Substitutions in an antibody Fv designed against a DUF5405 domain-containing protein

The surface that the starting antibody Fv covered on its target, a DUF5405 domain-containing protein, was helical, with hydrophobic side chains bordered by charged and polar ones. All structures and binding changes described here were predicted by computer, not measured.

Target sequence: MKIDIGNYRIISDERQFIIQSIGYVTESKVTKKENIGKEKTKNLAYYTSFKNALKYLANKIVLDNDDIKIIMDKLNELERKIDNMEGKHYGRK

Starting Fv: VH: EVQLVQSGAEVKKPGSSVKVSCKASGGIFILRPISWVRQAPGQGLEWMGGILPINGTTNYAQKFQGRVTITADESTSTAYMELSSLRSEDTAVYYCARIYSEYGNFYIDSWGQGTLVTVSS VL: NFMLTQPHSVSESPGKTVTISCTRSSGSIGKNFIYWYQQRPGSAPTTVIYRNNERPSGVPDRFSGSIDSSSNSASLTISGLKTEDEADYYCQSAGNSITGLVFGGGTKLTVL

Predicted complex (target, then binder):
Amino acid sequence: MKIDIGNYRIISDERQFIIQSIGYVTESKVTKKENIGKEKTKNLAYYTSFKNALKYLANKIVLDNDDIKIIMDKLNELERKIDNMEGKHYGRK
Amino acid sequence: EVQLVQSGAEVKKPGSSVKVSCKASGGIFILRPISWVRQAPGQGLEWMGGILPINGTTNYAQKFQGRVTITADESTSTAYMELSSLRSEDTAVYYCARIYSEYGNFYIDSWGQGTLVTVSS
Amino acid sequence: NFMLTQPHSVSESPGKTVTISCTRSSGSIGKNFIYWYQQRPGSAPTTVIYRNNERPSGVPDRFSGSIDSSSNSASLTISGLKTEDEADYYCQSAGNSITGLVFGGGTKLTVL
């Protein structure tokens, strides 16, 4: 499964749920020019339950934003994306 | 489909407190704000306050500041409203309500059935 | 800080059209969406209009909403009035705080 919200992603494998930050390769002294603009991810947290992974992501949304309207809009977007995936029976254990 | 089921009616004496529960089923409890709205007999709807369950952030209407406490228990998907120092004018039906946010606007997409609190000696 | 003002009551005959106003005291009516709730006696309110003029599934098309910038007000219009429309109606807008709601004072609709 895969859910994107702002700069964050929840993915799953057969054992766990992983919270990632999403970024893009920018120009630097060590960056090959052909890689600029490519998506890169960083693993932030690992959970065996979807509930705990979701709580981590929702809390990141709250902590990363100063505007309560943005926070609430993102939390509603997250809920909508989860509801859509429930109709597809994503593989949580 | 989300349902909000509230605790039963209560009769209270002046000066006491009441704590009304609101159990949510369906949806994802921690992602949705819960508001409390009351309605005195023959009167309009009055917003009391609300909570964002993920972090427990609360806001209260000025009229109720200092007398109302709103909490949430994510393990049971239940929100609570406690109103202290009850007076006869606190006699009302108390509703919990689930808030939907879109583009910085808020509205109620689900109402509890209401809890009548009667304050009398 | 603002208020929403509604007439206390309105009445009209079956089959006719009624309009319930909702006037904002400060700031533009268009700053926030207006939502409308219907409440029958003994029941919790239900939504009949969201986002100024949109109907939820199951709400008859004789219910409509509008915004008037010149009078700084919103309106709920019910055409083809039926006795079952007899209820209290509330407009609502977002307040300035998280979860904050501003309700109009409510309007009792009587169908004669």
């Amino acid at each position: 499964m895969k859910i994107d919200i702002g700069n964050y992603r929840i993915i799953s494998d057969e054992r766990q749920f992983i919270i990632q930050s999403i970024g893009y390769v920018t120009e630097s002294k060590v960056t090959k020019k052909e890689n600029i603009g490519k998506e890169k991810t960083k693993n932030l947290a690992y959970y065996t339950s979807f509930k705990n992974a979701l709580k981590y992501l929702a809390n990141k949304i709250v902590l990363d934003n100063d505007d309560i309207k943005i926070i609430m809009d993102k939390l509603n977007e997250l809920e909508r994306k989860i509801d859509n995936m429930e109709g597809k029976h994503y593989g949580r254990k | 489909e989300v349902q909000l089921v509230q605790s039963g009616a209560e009769v209270k004496k002046p000066g006491s407190s009441v704590k009304v529960s609101c159990k949510a089923s369906g949806g994802i409890f921690i992602l949705r704000p819960i508001s409390w709205v009351r309605q005195a007999p023959g009167q309009g709807l009055e917003w009391m306050g609300g909570i964002l369950p993920i972090n427990g952030t609360t806001n209260y209407a000025q009229k109720f500041q200092g007398r109302v406490t709103i909490t949430a228990d994510e393990s049971t998907s239940t929100a609570y409203m406690e109103l202290s120092s009850l007076r006869s004018e606190d006699t009302a039906v108390y509703y919990c309500a689930r808030i939907y946010s879109e583009y910085g606007n808020f509205y109620i997409d689900s109402w509890g059935q209401g809890t009548l609190v009667t304050v009398s000696s | 800080n603002f208020m929403l003002t509604q007439p206390h009551s309105v009445s009209e005959s079956p089959g006719k059209t009624v309009t319930i106003s909702c006037t904002r005291s400060s700031g533009s009516i268009g700053k926030n969406f207006i939502y409308w709730y219907q409440q029958r006696p003994g029941s919790a309110p239900t939504t009949v209009i969201y986002r100024n003029n949109e109907r939820p599934s199951g709400v008859p098309d004789r219910f409509s909403g509008s915004i008037d910038s010149s009078s700084n007000s919103a309106s709920l219009t019910i055409s083809g009035l039926k006795t079952e429309d007899e209820a209290d109606y509330y407009c609502q807008s977002a307040g300035n705080s998280i979860t904050g709601l501003v309700f109009g004072g409510g309007t009792k609709l009587t169908v004669l």

Numbering runs sequentially along each chain rather than by an antibody scheme, and residues without a chain label are the target's. Initially, heavy-chain I28, L31 and L52 covered L54, L75, L78 and I82, heavy-chain R32 and R98 formed salt bridges with E79, and CDR-H3 lay along M72, D73 and N76. This design was the first to serve as the current lead.

In trial 1, the binder carrying heavy-chain Y107E and light-chain I98V was computed to bind more favorably than the current lead. The tyrosine had lacked a stable partner, whereas the glutamate formed a salt bridge with R92 in the target's C-terminal tail, which light-chain Y50 and P56 now also met. The shorter valine gave up packing against I68 and M72, so the tail contacts probably explained the gain. Both substitutions were carried forward.

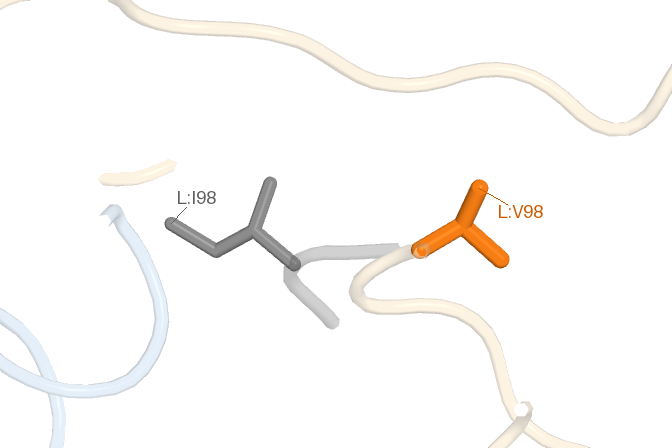
Light-chain I98V, with the old binder overlaid on the new pose, the old side chain gray and the new orange; target residues, blue in close-ups, are too distant to appear. The close-ups each come from a single predicted structure, whose polar contacts are dashed; the discussion ignores those that don't recur across predictions.

In trial 2, the predicted affinity of the heavy-chain I28L, R32Y, L52F and F106W variant was far lower than the current lead's. It could not be placed reliably on the target. Losing the arginine's salt bridge to E79 may have mattered, as may added bulk beside L75 and M72, but the causes could not be separated.

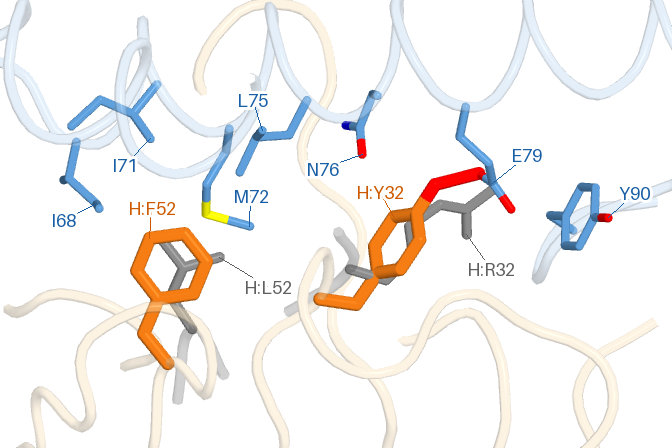
Heavy-chain L52F and R32Y near target M72, L75, N76 and E79.

In trial 3, the heavy-chain L31E and S101H variant lost much of its modelled affinity. No dependable complex emerged. The leucine had rested among L54, L75, L78 and E79, a poor setting for a negative charge, and histidine may have been too large to reproduce the serine's hydrogen bond to D73.

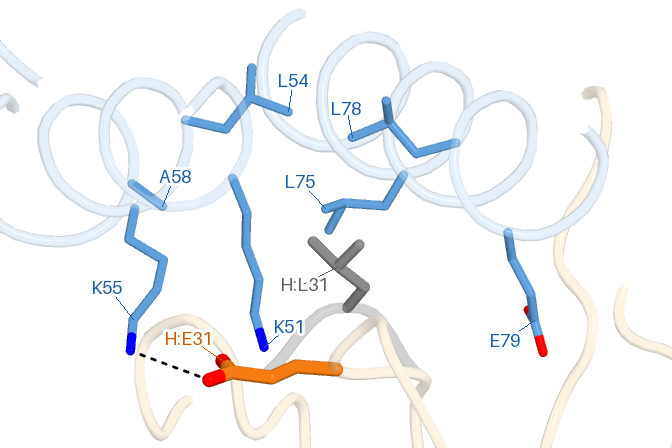
Heavy-chain L31E near target L54, L75, L78 and E79.

In trial 4, the binder carrying heavy-chain S101L and Y103S was predicted to bind far less favorably. Its position on the target was uncertain. The tyrosine had bonded to D73 through its backbone, which a replacement could also offer, so exchanging the serine's small hydroxyl-bearing side chain for leucine seemed the likelier cause.

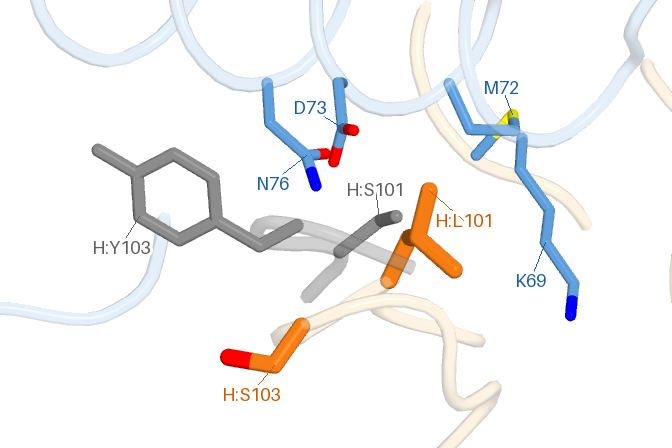
Heavy-chain S101L and Y103S near target M72, D73 and N76.

In trial 5, computed affinity with heavy-chain Y100E and G104S was much lower. The tyrosine had lain against N76 and the glycine backbone had bonded to D73, but the variant gave no trustworthy structure for comparison. Plausibly, glutamate removed useful aromatic packing while bringing a like charge near E79.

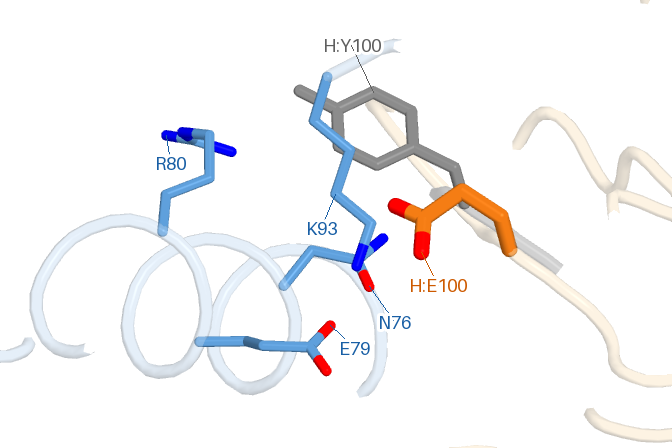
Heavy-chain Y100E near target N76, E79 and R80.

In trial 6, the light-chain T99F variant gained predicted affinity and became the current lead. Threonine had touched I68 and M72, while phenylalanine touched only M72, a flexible nonpolar partner suited to a ring. Elsewhere, light-chain R51 gained a hydrogen bond to the K93 backbone, and heavy-chain S101 and G104 lost theirs to D73. This mixed exchange did not clearly explain the improvement.

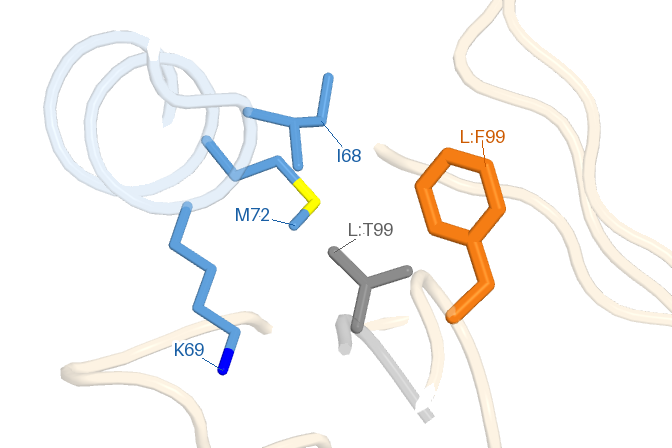
Light-chain T99F near target I68, K69 and M72.

In trial 7, the binder carrying light-chain R51I and F99L was modelled to bind much less favorably than the current lead. Leucine preserved the M72 contact, but isoleucine could not replace the arginine's hydrogen bond to K93. The bonds from light-chain Y50 to K93 and light-chain S57 to G91 also disappeared, suggesting that a looser hold on the tail was responsible.

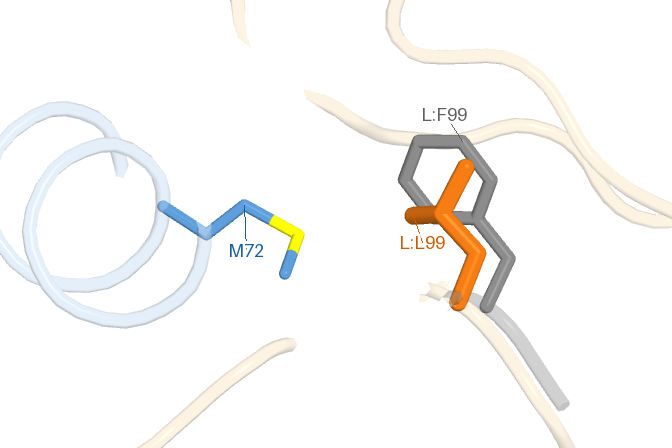
Light-chain F99L beside target M72.

In trial 8, the expected affinity of the heavy-chain L31R variant was far lower. No reliable binding arrangement was found. Although arginine might have paired with E79, its charged group was presumably a poor substitute for leucine against L75 and L78.

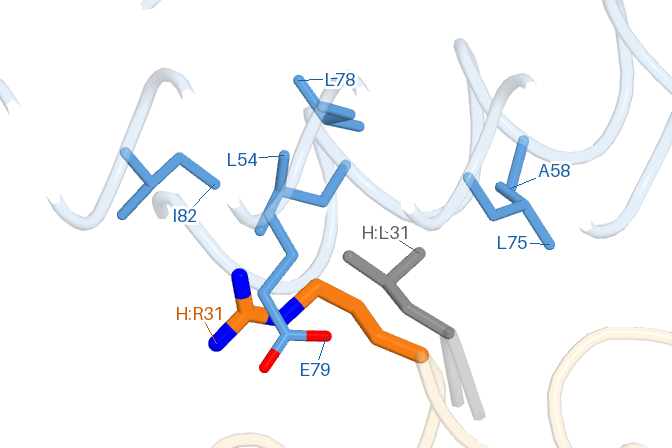
Heavy-chain L31R near target L75, L78 and E79.

In trial 9, the heavy-chain G26Y, I30S, L52F and E107Y variant suffered a large loss of predicted affinity. Phenylalanine reached beyond L75 to I68, I71 and M72, but the binder shifted and lost contacts with N59, L78 and I82. Serine gave up the isoleucine's packing against K55, neither tyrosine found a stable partner, and the R92 salt bridge vanished. These losses apparently outweighed the broader local packing.

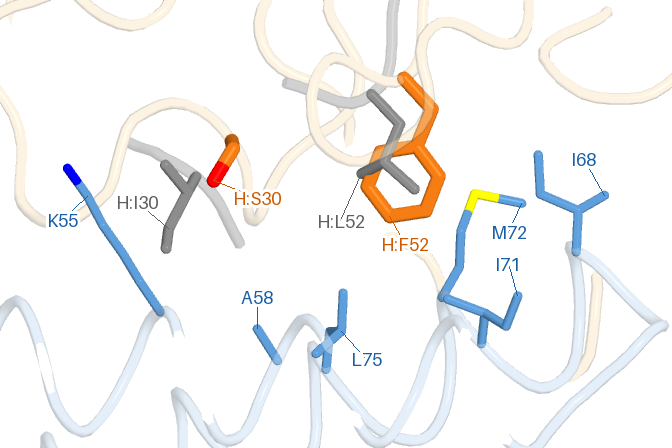
Heavy-chain L52F and I30S near target K55, I68, I71, M72 and L75.

In trial 10, the binder carrying heavy-chain T57I, S101T and E107Y with light-chain F99V was computed to bind far less favorably. The new threonine and valine kept their predecessors' contacts, and isoleucine only grazed I68. Tyrosine again removed the R92 salt bridge, and light-chain contacts with G91, R92 and K93 were also lost, pointing to the tail as the probable cause.

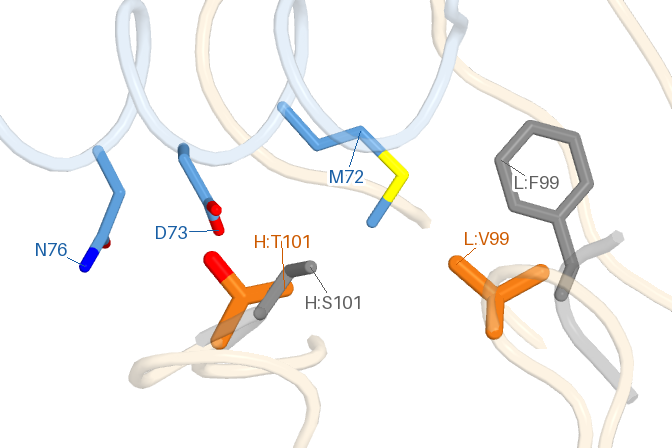
Heavy-chain S101T and light-chain F99V near target M72, D73 and N76.

In trial 11, modelled affinity with heavy-chain G26I, L52I and F106W and light-chain Y50Q was much lower. The complex was too uncertain for new contacts to be read. The substitutions may have disturbed packing at L75 and M72, or the tyrosine's hold on R92 and K93, but none could be blamed individually.

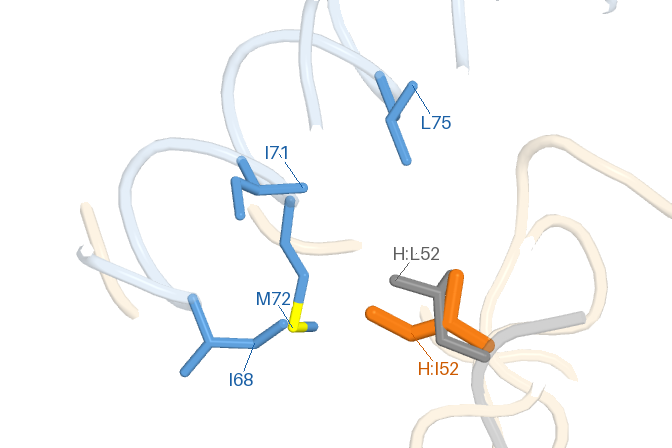
Heavy-chain L52I near target I68, I71, M72 and L75.

In trial 12, the light-chain S57V variant roughly kept its predicted affinity and was not adopted. Both residues lay against G91 and made a backbone-to-backbone hydrogen bond with it, which probably made the hydroxyl dispensable. An added bond from heavy-chain R32 to N76 brought no evident benefit.

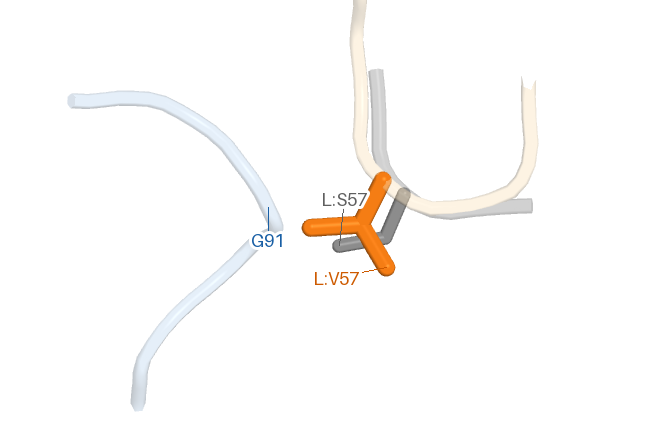
Light-chain S57V beside target G91.

In trial 13, the binder carrying heavy-chain Y100F was predicted to bind comparably to the current lead, which was retained. Removing the hydroxyl eliminated hydrogen bonds to N76 and R80 but left the packing against N76, suggesting that the ring was the useful part.

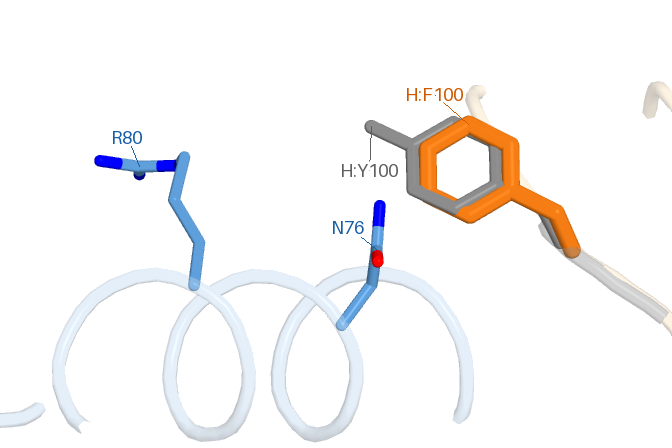
Heavy-chain Y100F near target N76 and R80.

In trial 14, the computed affinity of the heavy-chain L31Q variant was far lower. Leucine had contacted L75, L78 and E79, whereas glutamine kept only L75. Heavy-chain I28 and R32 lost their packing against I82 and E79, and heavy-chain L52 traded L75 for I68. Since even a neutral polar residue fared poorly, this position appeared to need hydrophobicity.

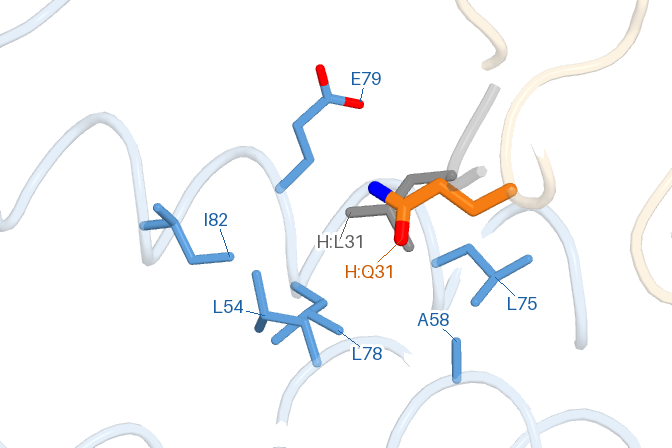
Heavy-chain L31Q near target L75, L78, E79 and I82.

In trial 15, the variant with heavy-chain P33A, Y100F and G104S and light-chain F99T gained predicted affinity and became the current lead. Alanine kept the proline's M72 contact, phenylalanine packed against N76 and R80 without hydrogen bonds, and the restored threonine met I68 instead of M72. Where glycine had merely brushed K69, serine rested against it and bonded to D73 through both backbone and side chain. Heavy-chain S101 and E102 also gained bonds to D73, and heavy-chain L52 reached M72. The richer D73 network was a plausible explanation, though the serine was never tested alone.

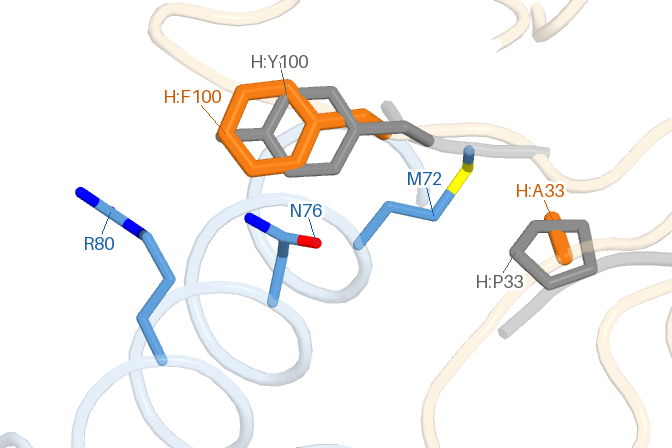
Heavy-chain Y100F and P33A near target M72, N76 and R80.

In trial 16, the binder carrying heavy-chain Y103R was modelled to bind comparably to the current lead and was not kept. The backbone hydrogen bond to D73 gave way to a marginal contact, with no salt bridge despite the opposite charges. Neighboring bonds to D73 may have sufficed.

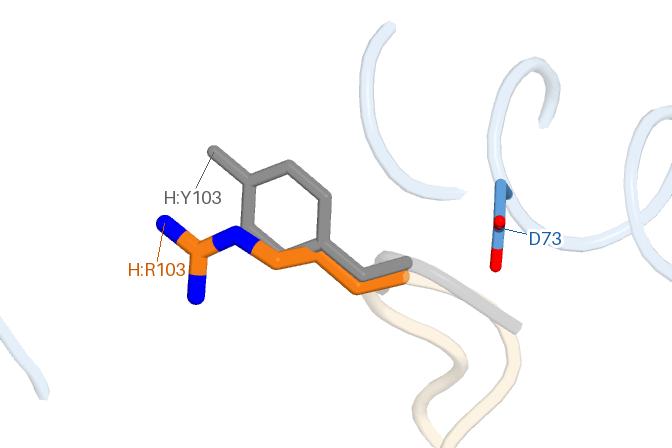
Heavy-chain Y103R beside target D73.

The best design overall came from trial 15 and was predicted to bind far better than the start, with a confidently modelled interface. It carried heavy-chain P33A, Y100F, G104S and Y107E and light-chain I98V, light-chain position 99 having returned to threonine.

Final Fv: VH: EVQLVQSGAEVKKPGSSVKVSCKASGGIFILRAISWVRQAPGQGLEWMGGILPINGTTNYAQKFQGRVTITADESTSTAYMELSSLRSEDTAVYYCARIFSEYSNFEIDSWGQGTLVTVSS VL: NFMLTQPHSVSESPGKTVTISCTRSSGSIGKNFIYWYQQRPGSAPTTVIYRNNERPSGVPDRFSGSIDSSSNSASLTISGLKTEDEADYYCQSAGNSVTGLVFGGGTKLTVL

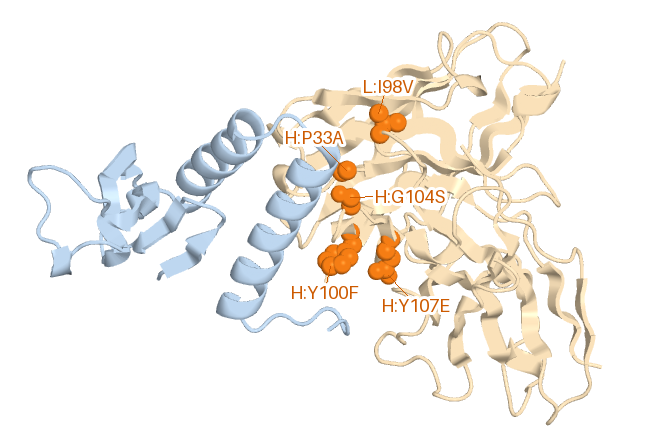
The final complex, with the target pale blue, the binder pale orange and side chains that differ from the start as orange spheres.

The predictions favored a binder that covered the target's helices and also held its basic tail. On the helices, the clearest preference was for leucine at heavy-chain 31, accompanied by aliphatic residues at heavy-chain 28 and 52 and arginines at heavy-chain 32 and 98 facing E79, although these companions were not tested singly. Heavy-chain 100 appeared to need a ring against N76 but not a hydroxyl, and serines at heavy-chain 101 and 104 suited D73. At the tail, the favored designs paired glutamate at heavy-chain 107 with R92 and kept light-chain Y50 and R51 bonded to the K93 backbone. Light-chain 57 and heavy-chain 103 each tolerated a substitution. The predictions argued against polar or charged residues at heavy-chain 31 and, less certainly because the substitutions came in groups, against enlarging heavy-chain 52, 101 or 106 or removing the side chains that held the tail.